Engineer: The target is a bacterial Fido domain-containing protein: MKYLSIEEILILHEYQINTYGGKAGIQDLRMLESAVFRPQTTFDGKDLYETVFEKAVALLFSIIKNHPFVDGSKRTGLHAAITFLELNGHDIAATDSKLVKLGLDITSNLFDEKRAVEILRGF

The starting design is a 64-residue minibinder: PNDRSPEELAEVLRVLMKKEPDHRKDIVEFFERPYEEAKRKEPEAVAYRKRLYELLKEIEKELN

Modelled complex:
Amino acid sequence: MKYLSIEEILILHEYQINTYGGKAGIQDLRMLESAVFRPQTTFDGKDLYETVFEKAVALLFSIIKNHPFVDGSKRTGLHAAITFLELNGHDIAATDSKLVKLGLDITSNLFDEKRAVEILRGF
Amino acid sequence: PNDRSPEELAEVLRVLMKKEPDHRKDIVEFFERPYEEAKRKEPEAVAYRKRLYELLKEIEKELN
């Protein structure tokens, strides 16, 4: 399993700000660290998130909901999750409009992580 | 990028470049400046940043 580092997430975020605008900066470093580590969380010596899709959703939800950046947390979380899936052998063919909608729905608490796994698998 | 080789980071950026076809050149150019700035400051940083920049140029050609 290939995990994204904090440095790689920071690079994705800097790209988002440079390309699409917004204010640069980390709002809460501890929340960023927590979000990036969450896919690797274990309980009783076993992974809490078992599948690559569950791990991608854990990363996505944590970056969006922890809001670790001043701006660009939604778009960074989406790109991080897609990058994680592709590094681990799952090419995601979602359009920009579907990704934007997914990010807005998560921010609005429209569904839980289990439902988001089903959505990502359907892309 | 303490724990990541330039090859590992380039693969992360390959995914980004695949999903952002209109910005591939911008991504490659974003990493040219840190390489040029490193030439005067730190030999270890020069090698890493040069390798990364070269990999991204190759990835851009492959995807275009």

How does it sit on the target?

Analyst: It has no reliable placement. All structures and binding outcomes here are computed predictions, not measurements. Each variant is compared with the template, meaning the best design so far.

Engineer: True or false: P34→K, in binder helix 2, would cost some binding.

Analyst: False; predicted binding stays about level, and the template stands. The lysine is modelled in a salt bridge with target E14, but that pairing alone seems to add little.

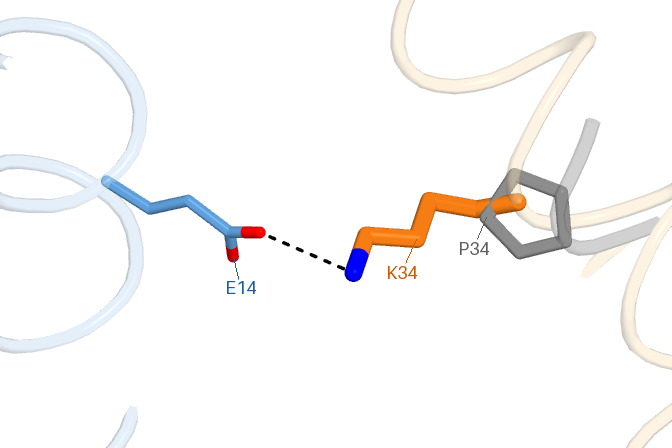
Binder P34→K beside target E14, with the old side chain gray, the new one orange and target residues blue. Throughout, dashed lines are the polar contacts of just the one model drawn; the text goes by what most predictions agree on, which may be fewer bonds.

Engineer: Which direction does binding move with L16→F in helix 1 plus F31→H in helix 2, neither with known contacts?

Analyst: Downward, in the prediction. The binder still has no settled position, so contacts cannot explain the drop or assign it to either mutation.

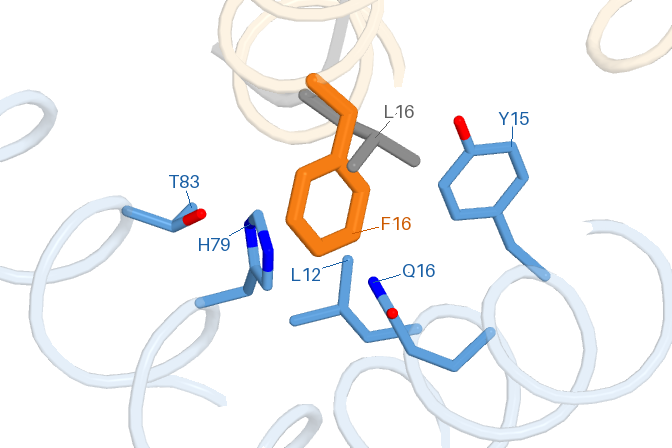
Binder L16→F among target L12, Y15, Q16, H79 and T83.

Engineer: Binder I27 in helix 2 and Y48 in helix 3 also lack defined partners. Is I27→D with Y48→F a gain-of-affinity pair?

Analyst: No, it reduces predicted affinity. Placement remains uncertain, leaving the cause open.

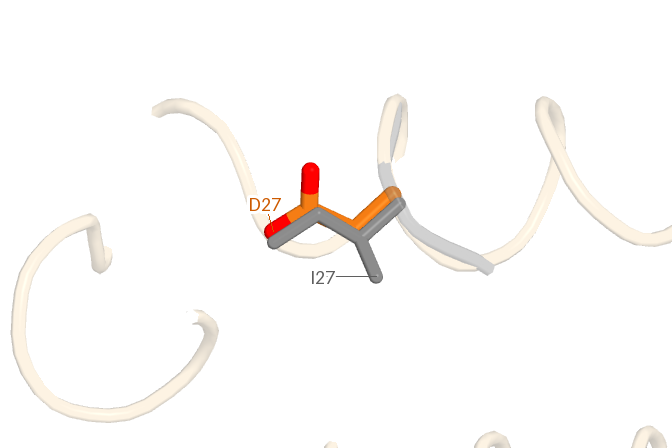
Binder I27→D, with the old binder laid onto the new pose and no target residue near enough to draw.

Engineer: Briefly: K19→R, at a helix 1 position with no established contacts, and binding?

Analyst: Improves it greatly, as modelled, and this becomes the template. R19 forms a salt bridge with target D96 and hydrogen bonds to the backbone of target I92 and A94. Arginine's broad guanidinium group can engage several acceptors at once, which probably anchors the binder against this loop.

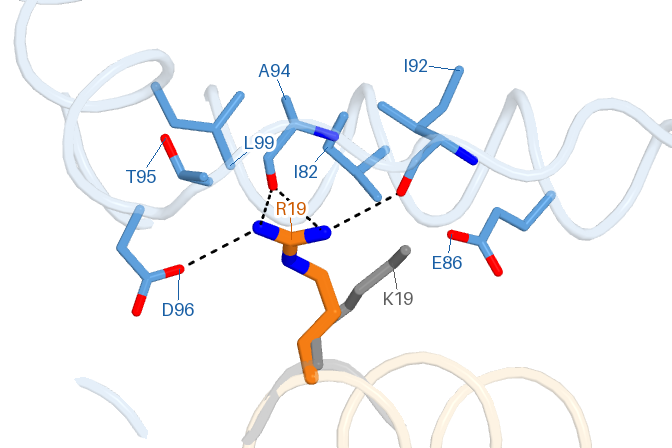
Binder K19→R with target I82, E86, I92, A94, T95, D96 and L99.

Engineer: Binder N2, in a loop, and P34 make no lasting contact in this template. True or false: N2→S with P34→K would cost binding.

Analyst: False; the predicted gain is large, and both carry forward. S2 hydrogen bonds to target E7, while K34 has no consistent partner. The serine may secure the binder's N-terminal end, but neither mutation appears alone on this template, so the credit stays with the pair.

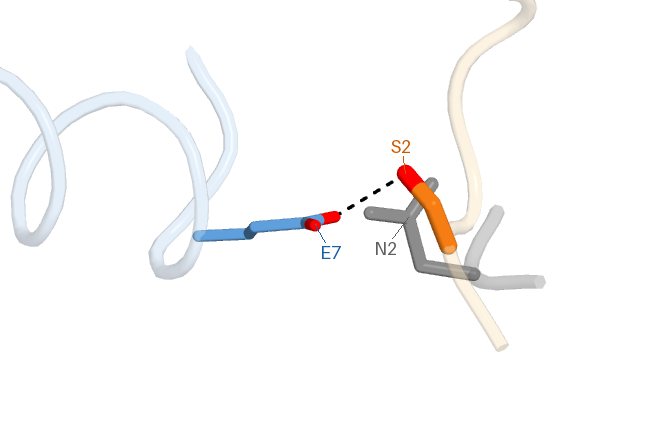
Binder N2→S beside target E7.

Engineer: Binder loop residue E20 hydrogen bonds to target Y15 and Y20 and rests against Y15 and H79. Which way does binding move with E20→D?

Analyst: Sharply downward in the prediction, and the binder loses its defined position. Aspartate keeps the charge but is one carbon shorter, so it probably cannot reach both tyrosines.

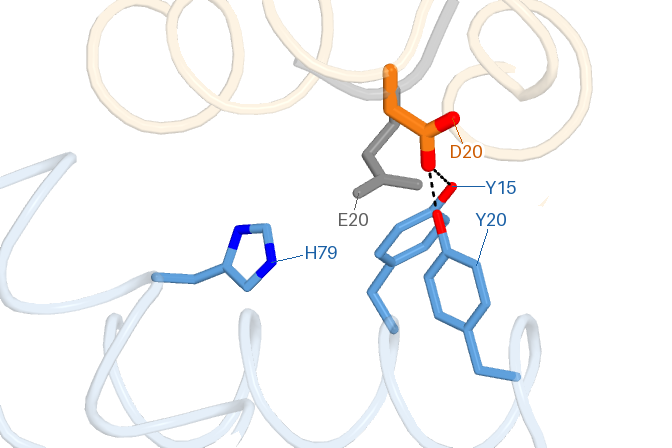
Binder E20→D with target Y15, Y20 and H79.

Engineer: In helix 1, V15 lies against target T83 and E86, and binder R19 holds target I92, A94 and D96. Does V15→R with R19→M gain affinity?

Analyst: No, computed affinity falls steeply, with no dependable pose. Methionine cannot reproduce arginine's polar bonds, and arginine may crowd the valine's site. Either or both could be responsible.

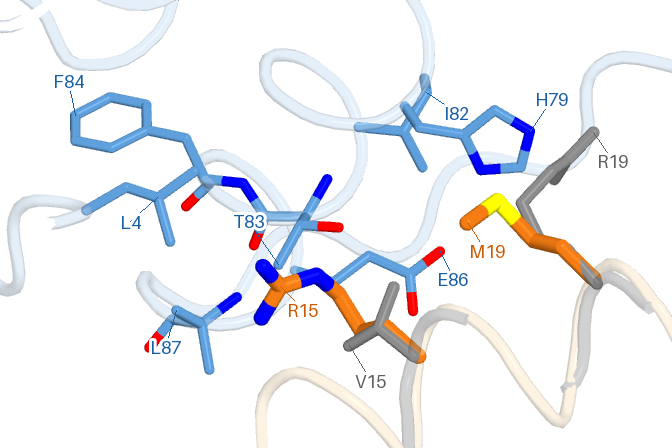
Binder V15→R and R19→M laid onto the earlier pose, near target residues including I82, T83, E86 and L87.

Engineer: V12, in helix 1, touches target E8 and T83. Briefly: V12→E and binding?

Analyst: Impairs it severely in the model, leaving the placement unresolved. The likely problem is a negative charge pushed into a packed site beside target E8.

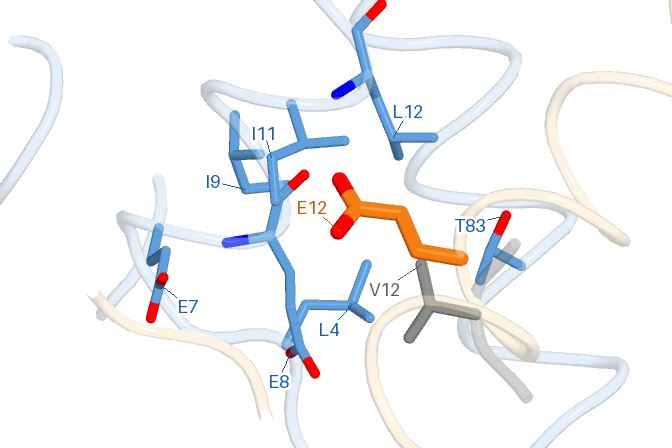
Binder V12→E laid onto the earlier pose, near target residues including E8, L12 and T83.

Engineer: Binder L16 sits against target L12 and Y15. True or false: L16→G would cost binding.

Analyst: True, much of the predicted binding is lost. G16 only grazes target H79. Binder E20 stops packing against target Y15 and H79, and binder H23 against Y15. New contacts from binder V12, V15 and F30 to target L4, I82 and N18, respectively, do not compensate. Glycine probably leaves a hydrophobic gap and may loosen the helix.

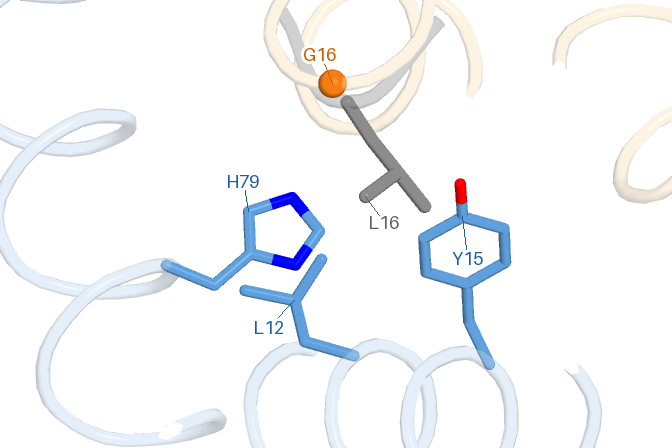
Binder L16→G with target L12, Y15 and H79.

Engineer: L9, in helix 1, contacts target I11. Which direction does binding take with L9→I?

Analyst: Upward, by prediction, and I9 joins the template. It meets both target E8 and I11, while binder R4 gains contact with target S5. Branching nearer the backbone seems to fit this patch of helix more closely.

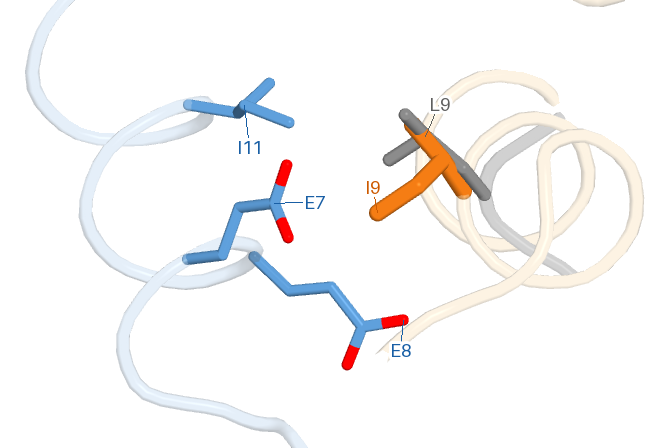
Binder L9→I with target E7, E8 and I11.

Engineer: Besides bonding to the two tyrosines, binder E20 lies near the like charge of target D96. Is E20→K a gain-of-affinity mutation?

Analyst: No, it lowers predicted affinity. K20 pairs with target D96 and keeps the bond to Y20, but gives up Y15 and H79. Elsewhere, binder R19 gains packing with target I82, binder H23 a hydrogen bond to target Y15, and binder K34 a salt bridge to target E14. Binder L16 and H23 lose target L12 and T19, respectively. Glutamate's fit apparently matters more than relieving the repulsion.

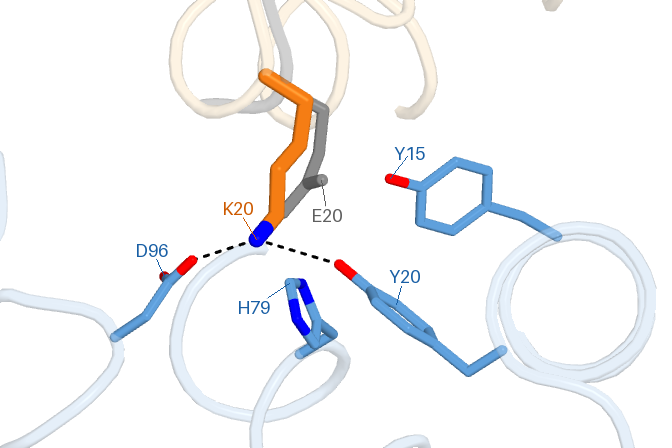
Binder E20→K with target Y15, Y20, H79 and D96.

Engineer: Binder I9 nestles against target E8 and I11. Briefly: I9→Y and binding?

Analyst: Impairs it heavily, as computed, and no clear pose survives. With leucine and isoleucine both accommodated, the tyrosine ring is probably too bulky.

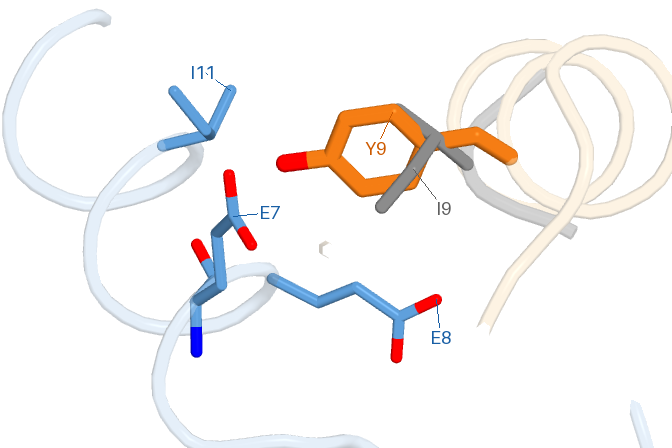
Binder I9→Y with target E7, E8 and I11.

Engineer: True or false: E20→R, replacing the glutamate that engages target Y15, Y20 and H79, would cost binding.

Analyst: True, and the predicted loss is large. Like lysine, arginine bonds to target Y20 and D96 but leaves Y15 and H79. Binder H23 again bonds to target Y15, and binder K34 to target E14, without rescuing it. The site seems to need glutamate's combination of length and hydrogen bond acceptors.

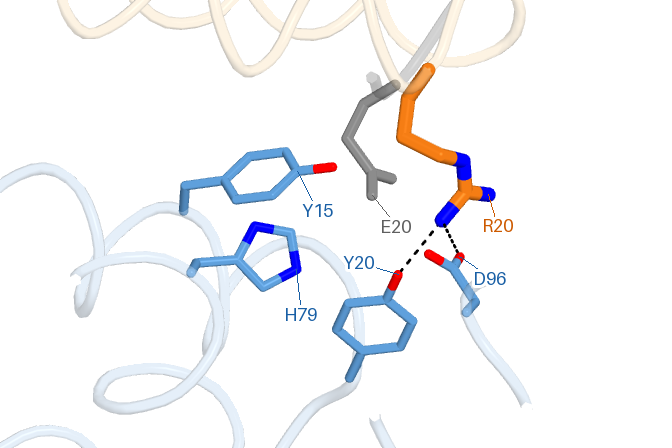
Binder E20→R with target Y15, Y20, H79 and D96.

Engineer: In helix 1, E11 just brushes target L87, while binder V12 now sits among target E8, L12 and T83. Where does binding go with E11→H plus V12→L?

Analyst: Far downward in the model, with no trustworthy placement. Leucine may overfill the valine's niche, although an effect of the histidine cannot be excluded.

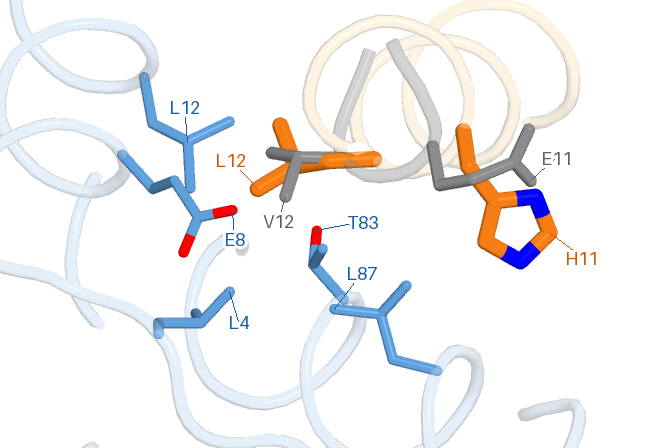
Binder E11→H and V12→L with target L4, E8, L12, T83 and L87.

Engineer: F30, in helix 2, leans on target E14. Does F30→N gain affinity?

Analyst: Yes, predicted affinity improves, and this is the new template. N30 hydrogen bonds to target E14, and binder K34 forms a salt bridge with the same glutamate. Polar partners likely suit that carboxylate better than a phenyl ring does.

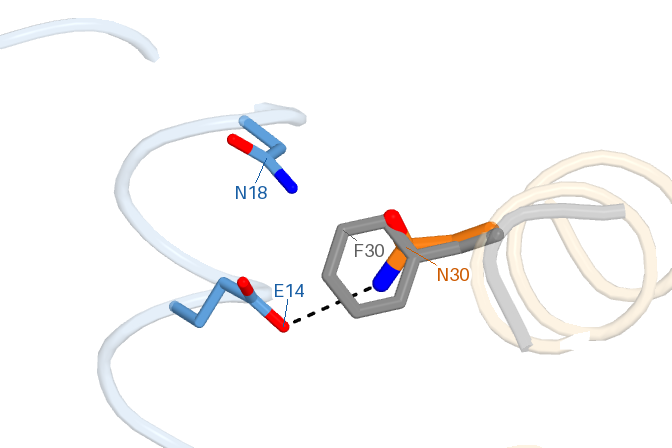
Binder F30→N with target E14 and N18.

Engineer: Binder loop residue R4 bonds to the backbone of target Y3, touches S5 and E8, and forms a salt bridge with E8. Briefly: R4→K and binding?

Analyst: Essentially no predicted effect, so R4 stays. Lysine makes the same contacts, suggesting that either long, positive side chain serves.

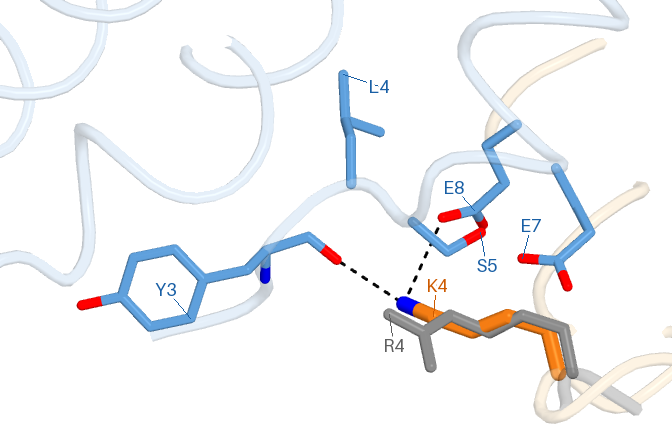
Binder R4→K with target Y3, L4, S5, E7 and E8.

Engineer: K18, in helix 1, forms a salt bridge with target E86, and binder E20 still holds the tyrosines. True or false: K18→L with E20→R would cost binding.

Analyst: True; modelled binding drops a long way, and the pose becomes uncertain. E20→R is damaging alone, so it could account for this without any contribution from the leucine.

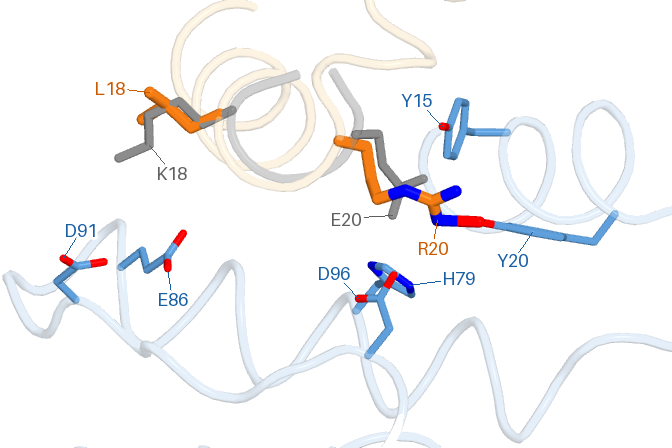
Binder K18→L and E20→R with target Y15, Y20, H79, E86, D91 and D96.

Engineer: Binder loop residue H23 rests on target Y15 and T19. Which direction does binding move with H23→N?

Analyst: Nowhere much; the prediction stays about flat, and H23 remains. Asparagine still touches target Y15 and adds a hydrogen bond to it, but loses T19, plausibly an even trade.

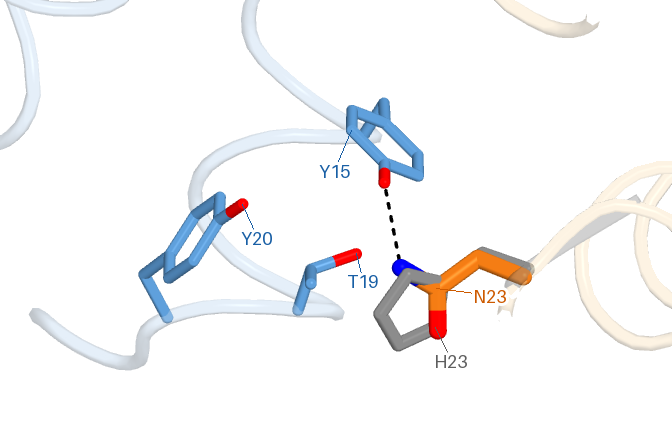
Binder H23→N with target Y15, T19 and Y20.

Engineer: Is K18→A, replacing the lysine paired with target E86, a gain-of-affinity mutation?

Analyst: No, expected affinity is about unchanged, and the template keeps K18. Alanine makes no persistent contact, so that salt bridge appears dispensable.

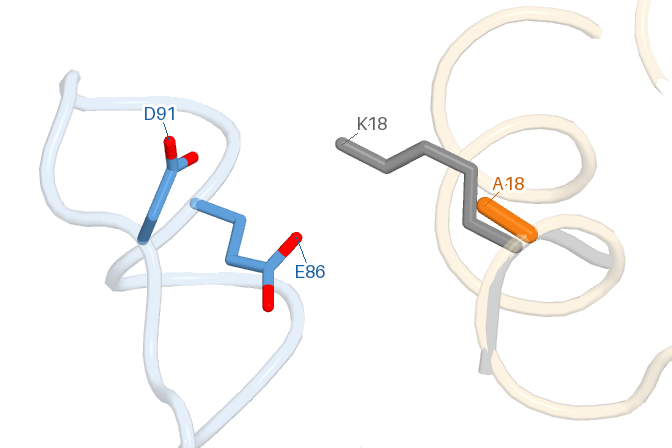
Binder K18→A with target E86 and D91.

Engineer: Which design ranks highest overall?

Analyst: The one carrying N2→S, L9→I, K19→R, F30→N and P34→K. It has a confidently modelled interface and is predicted to bind far better than the start: PSDRSPEEIAEVLRVLMKREPDHRKDIVENFERKYEEAKRKEPEAVAYRKRLYELLKEIEKELN

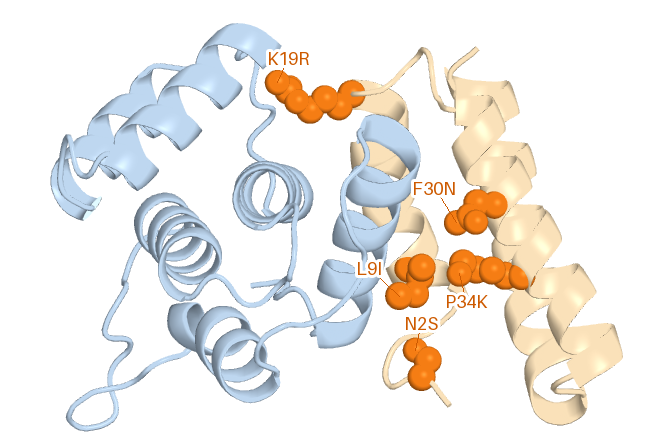
The final complex, with the target pale blue, the binder pale orange and side chains that differ from the start as orange spheres.

Engineer: What does this target want from a binder?

Analyst: The predictions favor a closely fitted hydrophobic core with polar anchors around it. Binder I9, V12, L13, V15 and L16 cover target E8, I11, L12, Y15, T83 and E86, supported by binder I27 and F31. Aliphatic side chains suit helix 1, particularly isoleucine at 9, valine at 12 and leucine at 16.

The favored anchors are arginine at binder position 19, for the target's loop backbone and D96, and glutamate at 20, for target Y15 and Y20. Along the target's acidic helix, E7 meets binder S2, E8 meets arginine or lysine at binder position 4, and E14 meets binder N30 and K34. Binder position 18 tolerates alanine, and 23 tolerates asparagine.

The predictions argue against a bulky ring at binder position 9, a negative charge at 12, glycine at 16, and shortening E20 or reversing its charge, even when the reversal adds a salt bridge.